Side-chain swaps in a minibinder for RuvC

The target is the crossover junction endodeoxyribonuclease RuvC from Verrucomicrobiota: MSKSSRKMWARHLAGQSTGPKSADPRARLSKTPYEGRILGIDPSLRGSGFAILECRGRSHKVLHSETLKLKPKVSSIECLGRIHQSVAHLVDLWKPRHVSCEETIYVQNFKTAQIMGSARGAALSAAALREVPVFEYAPLRVKQAVVGFGRASKEQVASTLAQMLSLPEVLPFDQSDALGLALCHALTWQPD

The starting design is an 85-residue minibinder: MSKLEKALEKAKKIFDKNPKDKVNLKLYAKMDEEGILKSLIMEVSDDEDEEDGGYDDLEFTVTFISKEQLKLGKKIIEEIIKEFE

This is the structural model for those sequences.
Amino acid sequence: MSKSSRKMWARHLAGQSTGPKSADPRARLSKTPYEGRILGIDPSLRGSGFAILECRGRSHKVLHSETLKLKPKVSSIECLGRIHQSVAHLVDLWKPRHVSCEETIYVQNFKTAQIMGSARGAALSAAALREVPVFEYAPLRVKQAVVGFGRASKEQVASTLAQMLSLPEVLPFDQSDALGLALCHALTWQPD
Amino acid sequence: MSKLEKALEKAKKIFDKNPKDKVNLKLYAKMDEEGILKSLIMEVSDDEDEEDGGYDDLEFTVTFISKEQLKLGKKIIEEIIKEFE
């Protein structure tokens, strides 16, 4: 074997002897960055928030944020229709890869739980009809993903989102909540 | 110039003065009993502290975070308006 070949082989073995550094658990657990657009939805009968987040590599850009407010004289049934229509239009315009929506955890009042479920159903059925996959996140999970702990205030979440996404100012809370859901999905979702 | 074009021009002027601001474009819609659009008012501001004194039926708030976002602003707002059709 030539001296050049042995030296090449020795470098190969030296690389393997530093293999414990290349087997760093953090490197093996590294998530592939999310690619595409996410529609974040914070559904409410009368105060829904929406956000479009574009993810390219590790870059996250807010393309759109929006609030829909519906006044008390608008019937509950009409509110559901307007929510559905808003989501339909956002999906049609922005062509998101996924929808990220708030998961309902616990509501003690039965009527409130019904209303929240109806608004959520109106929003998500628009995505379902357009065959856009929907993912759900509990509020504590969103707070943990964005701020790093589950007991963060709305103000802390909104401020952290503004900082992380280089926003000029804090967004309205309904929009920040929707954006937080989108970012949570971008940071946590992994392809099957 | 249309109402929407005037609103977007006002938003551009706000960004020209304060590039690190945000600009809210609010659409206040009132529908008749048949669900047909009766009135539509557009308001542009960089202030969120406005008192909610106008009780129209629907309010959309689109928040622009940069002048570059206004490039698509006409299309975005036109799509929202289609929700009344």

The site centres on a target strand running from V62 to L70, which pairs backbone to backbone with the binder's third strand. On one side, the binder's second helix meets a helical stretch of the target from R82 to W94. On the other, binder loops reach a target loop containing P168, E169 and V170.

All structures and outcomes here come from computation, and none from measurement. Each trial swaps one or two binder residues in the incumbent, the best design so far, and is judged against it.

Problem: Does E59->Y raise binding?

Solution: It doesn't; predicted binding falls sharply. In the third strand, E59 pairs with the backbone of target K69 and rests against that residue. Tyrosine adds bulk and removes a negative charge beside the lysine, either of which may matter, but the variant cannot be placed reliably on the target.

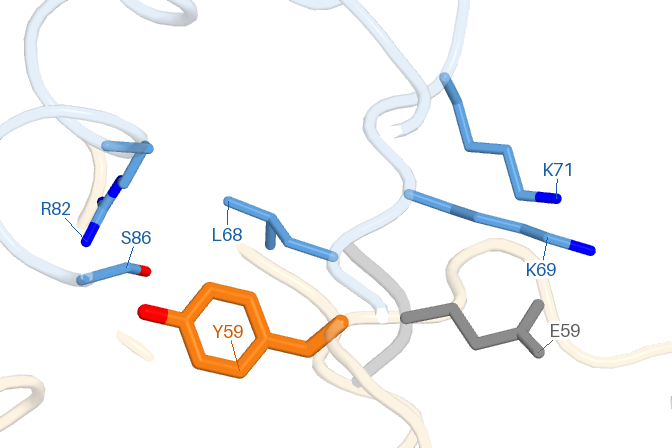
E59->Y overlaid on the incumbent's pose, with the old side chain gray, the new one orange, and target residues including K69 and K71 blue. Only one of the repeated predictions is pictured each time, with dashes for its possible hydrogen bonds; some don't hold up in repeat predictions, and the text doesn't count them.

Problem: Does T61->Q make the binder stick better?

Solution: No, modelled binding is far worse. T61 sits midway along the paired strand, hydrogen-bonded backbone to backbone with target T67. Threonine's branched side chain favors strand geometry, so flexible glutamine may loosen the pairing.

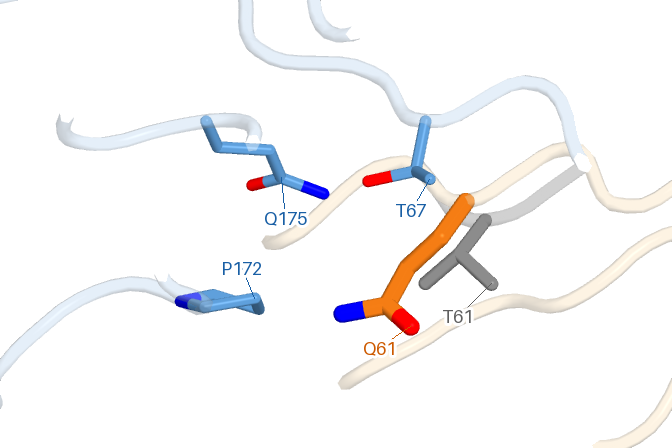
T61->Q overlaid near target T67, P172 and Q175.

Problem: Should D21->S with E59->D go into affinity maturation?

Solution: No, the pair is predicted to undermine binding badly. Serine removes a loop charge near the like-charged target E169, while aspartate shortens the side chain lying against target K69. Aspartate is a poor strand former, but neither swap is tested alone.

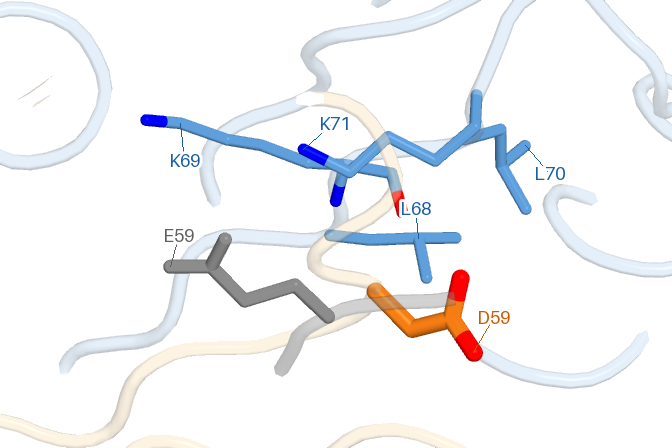
E59->D overlaid near target K69 and K71.

Problem: Is Q69->F with E83->A a downgrade?

Solution: Yes, a steep predicted downgrade. Both sit in the second helix, where Q69 hydrogen-bonds to the backbone of target V62, and E83 bonds to target S86 and leans on Q85 and H89. Neither new side chain can hydrogen-bond, so the helix may lose its hold at either position.

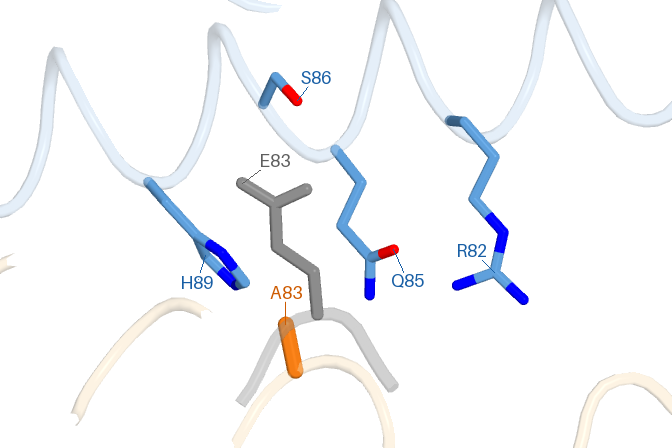
E83->A overlaid near target Q85, S86 and H89.

Problem: Is I76->S likely to hurt the interaction?

Solution: Yes, the computed loss is large. I76, in the second helix, nestles against target W94. Small, polar serine probably leaves that broad aromatic ring without a hydrophobic partner.

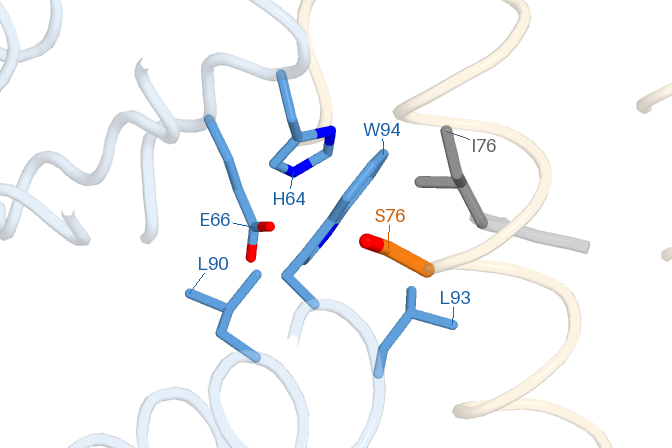
I76->S overlaid near target L90, L93 and W94.

Problem: True or false: E59->V with I65->F strengthens binding.

Solution: False; predicted binding gets much weaker. Valine suits a strand but gives up the charge beside target K69, and phenylalanine enlarges the loop residue touching target P168. With no dependable model of the complex, their effects cannot be separated.

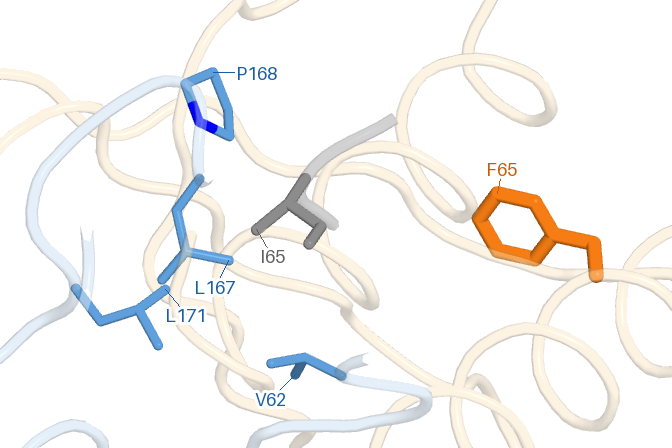
I65->F overlaid near target P168 and L171.

Problem: Does E83->K raise binding?

Solution: No, it lowers modelled binding greatly. E83 lies near the acidic target E66, which could suit a lysine, but also beside target R82. A positive charge may be repelled there, and the hydrogen bond to target S86 may not survive.

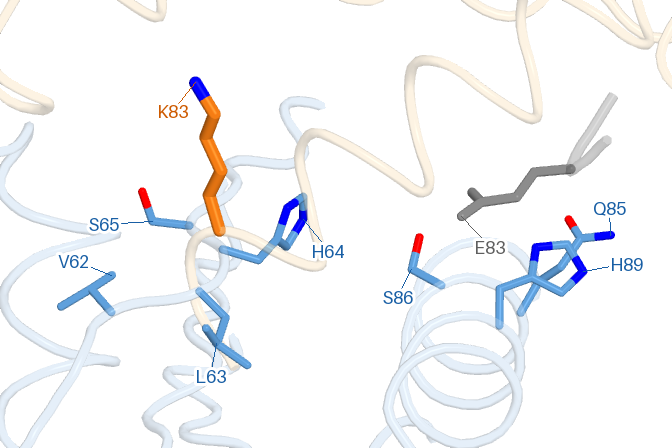
E83->K overlaid, with target H64, Q85, S86 and H89 among the residues drawn.

Problem: Does I76->H give the binder a better grip?

Solution: No, the predicted grip is far poorer. Histidine offers target W94 a ring, but is much more polar than isoleucine. Taken with the serine result, this suggests the position needs hydrophobic character as well as size.

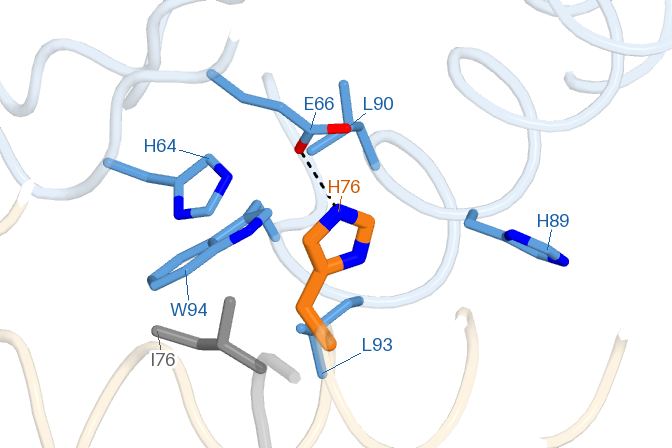
I76->H with target H64, L93 and W94.

Problem: Does F60->A belong in the next round?

Solution: No, it is expected to weaken binding severely. F60 projects from the third strand onto target L68. Cutting it back to a methyl group probably leaves a gap beside that leucine.

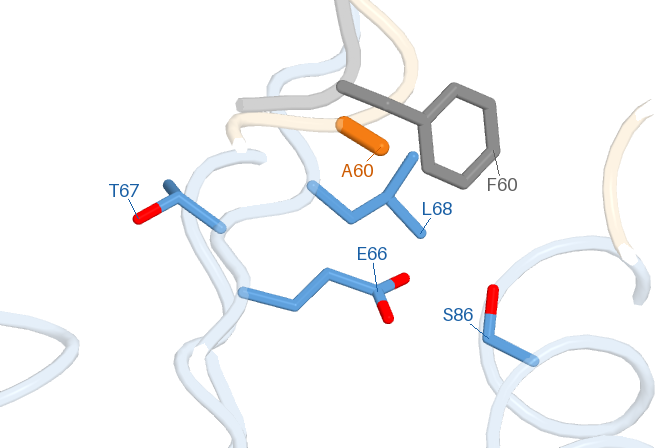
F60->A overlaid near target E66 and L68.

Problem: Is E48->I a step down from the incumbent?

Solution: Yes, a long step down in the predictions. E48 is a loop residue that only grazes target V170 and P172, and the variant has no trustworthy placement. The contacts don't explain this result.

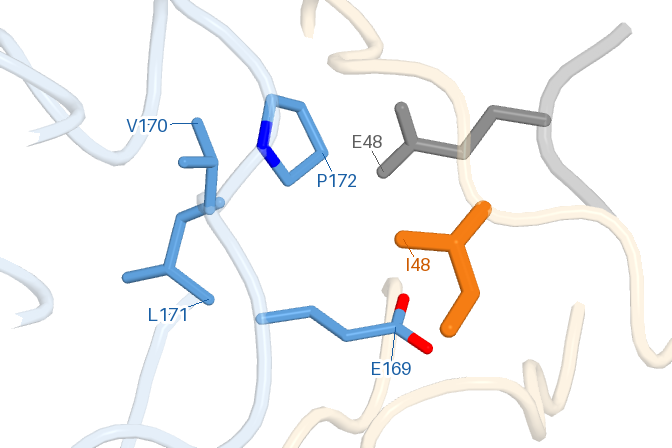
E48->I overlaid near target V170 and P172.

Problem: Would K22->I harm the interaction?

Solution: Yes, the modelled harm is severe. From its loop, K22 forms a salt bridge with target E169 and a hydrogen bond to the backbone of target V170. An isoleucine side chain can do neither, which plausibly leaves these polar groups unpartnered.

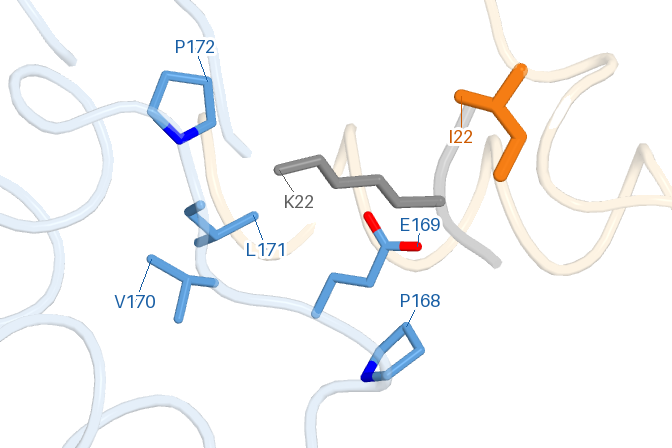
K22->I overlaid near target E169 and V170.

Problem: True or false: D57->E tightens binding.

Solution: False; computed binding is far weaker. D57, in the third strand, pairs with the backbone of target K71 and forms a salt bridge with target K73. Glutamate keeps the charge, so its extra length is the likely difficulty, though no reliable structure shows how.

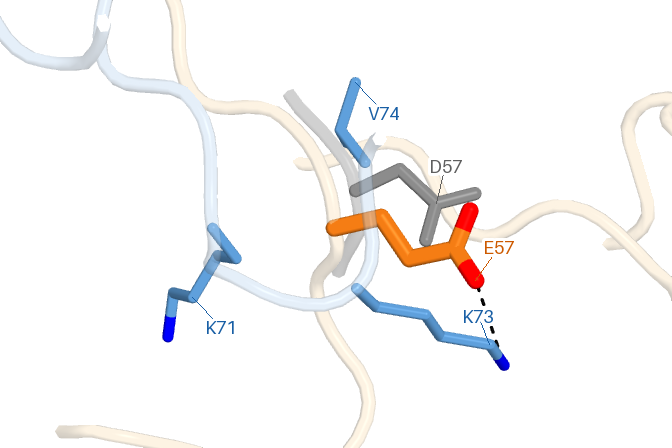
D57->E with target K71, K73 and V74.

Problem: Does K22->Q raise binding?

Solution: It does in the prediction, and this variant becomes the incumbent. Lysine's salt bridge to target E169 and bond to target V170 are gone. Glutamine instead lies against target P168 and E169 and hydrogen-bonds to the latter's backbone. A close, neutral fit may be worth more on this loop than a charge pair.

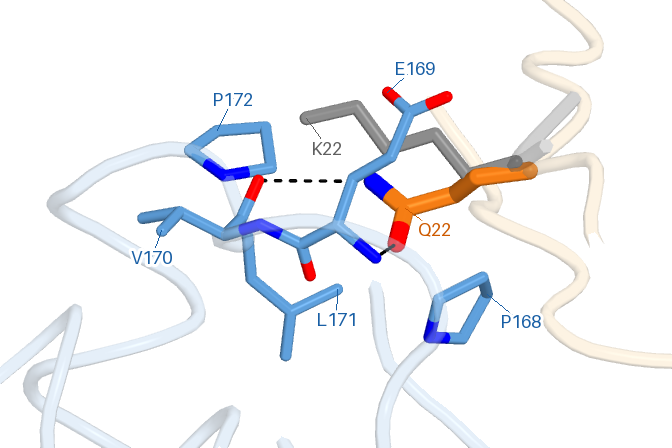
K22->Q with target P168, E169 and V170.

Problem: Do F60->Y and E83->W together make the binder stick better?

Solution: No, they make predicted binding much worse. Tyrosine adds a hydroxyl to the ring touching target L68. Tryptophan replaces a glutamate that, in this incumbent, forms a salt bridge with target R82 and a hydrogen bond with target H89. Either swap could be responsible.

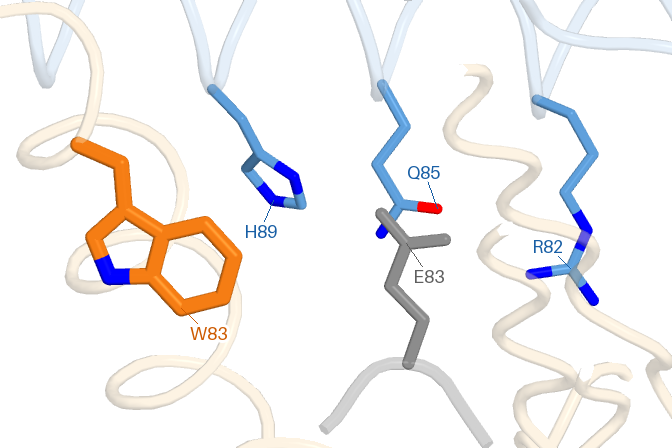
E83->W overlaid near target R82, Q85 and H89.

Problem: Should Q22->E be carried forward?

Solution: No, modelled binding drops steeply, so Q22 stays. Glutamate has nearly glutamine's shape, but its side chain cannot donate a hydrogen bond to the backbone of target E169. It also sets one acid beside another, and repulsion probably adds to the cost.

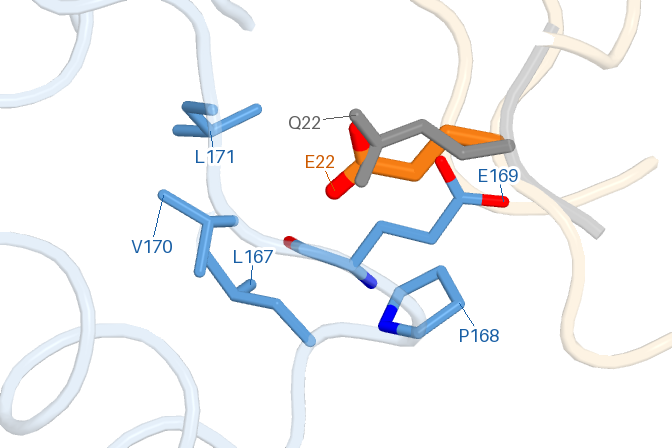
Q22->E overlaid near target P168 and E169.

Problem: Should D21->K count as a downgrade?

Solution: No, it is a predicted upgrade, and it joins Q22 in the incumbent. D21 holds a negative charge close to target E169, whereas K21 only brushes target P168 and E169. With so little direct contact, the gain likely comes from relieving repulsion.

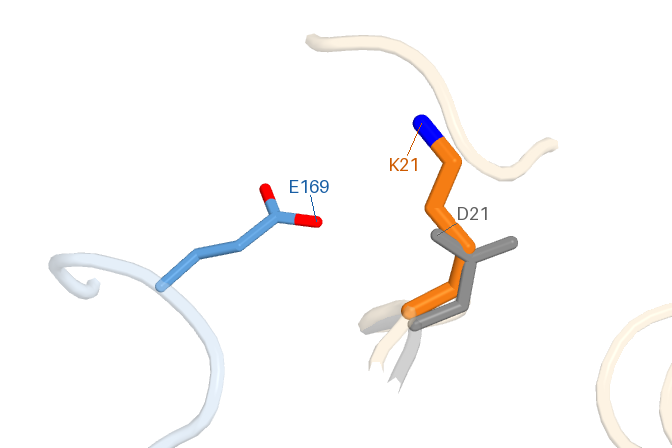
D21->K with target E169.

Problem: Is D57->E with K75->R likely to hurt?

Solution: Yes, computed binding is worse, and the incumbent stands. E57 keeps the backbone bond to target K71 and gains a salt bridge to target K73, while R75 in the second helix touches target L93 as lysine does. Elsewhere, binder I76 loses contact with target L90, and binder E83 loses its salt bridge to target R82. Those shifts may outweigh the gain, and the earlier result for D57->E casts suspicion on that swap without clearing its partner.

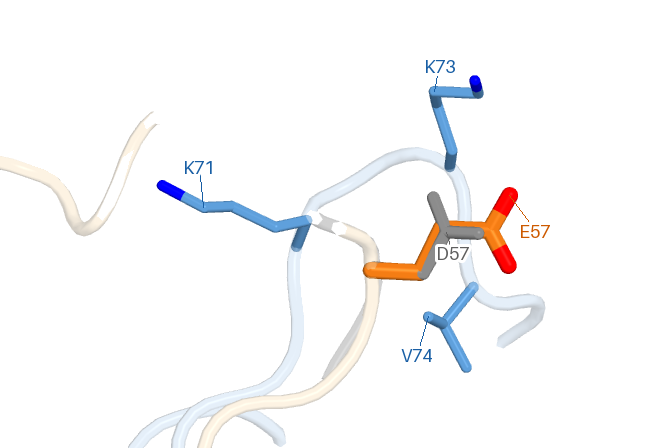
D57->E beside target K71, K73 and V74.

Problem: True or false: L58->I with F60->I strengthens binding.

Solution: True, predicted binding improves, and both swaps are kept. I58 retains leucine's contacts with target L70 and R82, while I60 touches target E66 as well as L68. Elsewhere, binder E83 gains a backbone hydrogen bond to target R82, though binder V62 and I76 give up some packing. Isoleucine is hydrophobic and favors strands, so the pair may steady the third strand, but neither swap can be credited alone.

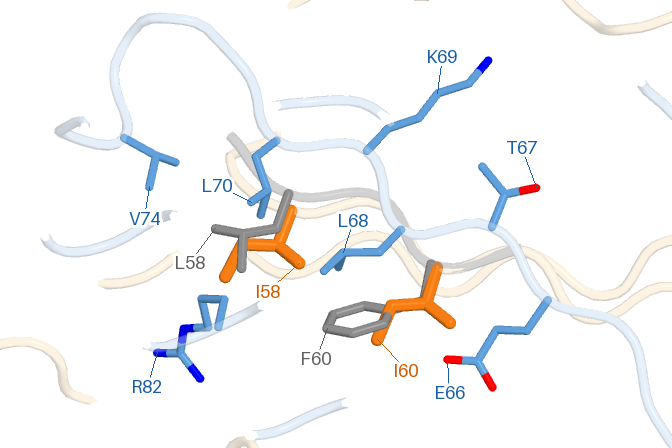
L58->I and F60->I with target E66, L68, L70 and R82.

The best design overall carries D21->K, K22->Q, L58->I and F60->I. It ranks far above the start, and its interface is predicted with confidence: MSKLEKALEKAKKIFDKNPKKQVNLKLYAKMDEEGILKSLIMEVSDDEDEEDGGYDDIEITVTFISKEQLKLGKKIIEEIIKEFE

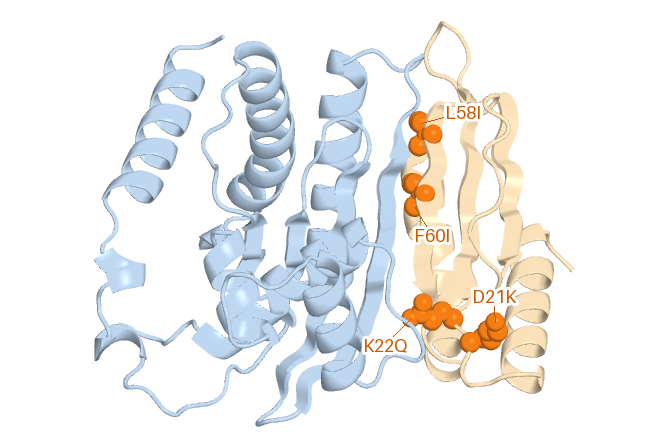
The final complex, with the target pale blue, the binder pale orange, and side chains that differ from the start as orange spheres.

Against this target, the predictions favor a binder strand whose positions 57, 59, 61 and 63 pair with the backbone of target K71, K69, T67 and S65. The preferred side chains are aspartate at 57, glutamate at 59 and threonine at 61, with hydrophobic isoleucines together at 58 and 60. Along the binder's helix, they favor a hydrophobic residue at 76 against target W94, and glutamate at 83 beside target R82, Q85 and H89. Facing target E169, they favor lysine over aspartate at binder position 21, and a neutral hydrogen-bond donor, glutamine, at 22.

The predictions argue against an acidic or purely hydrophobic side chain at binder position 22, a longer acid at 57, tyrosine at 59, alanine at 60, glutamine at 61, polar residues at 76 and a charge reversal at 83. They also favor leaving binder E48 in place, since even a residue with little target contact can be costly to swap.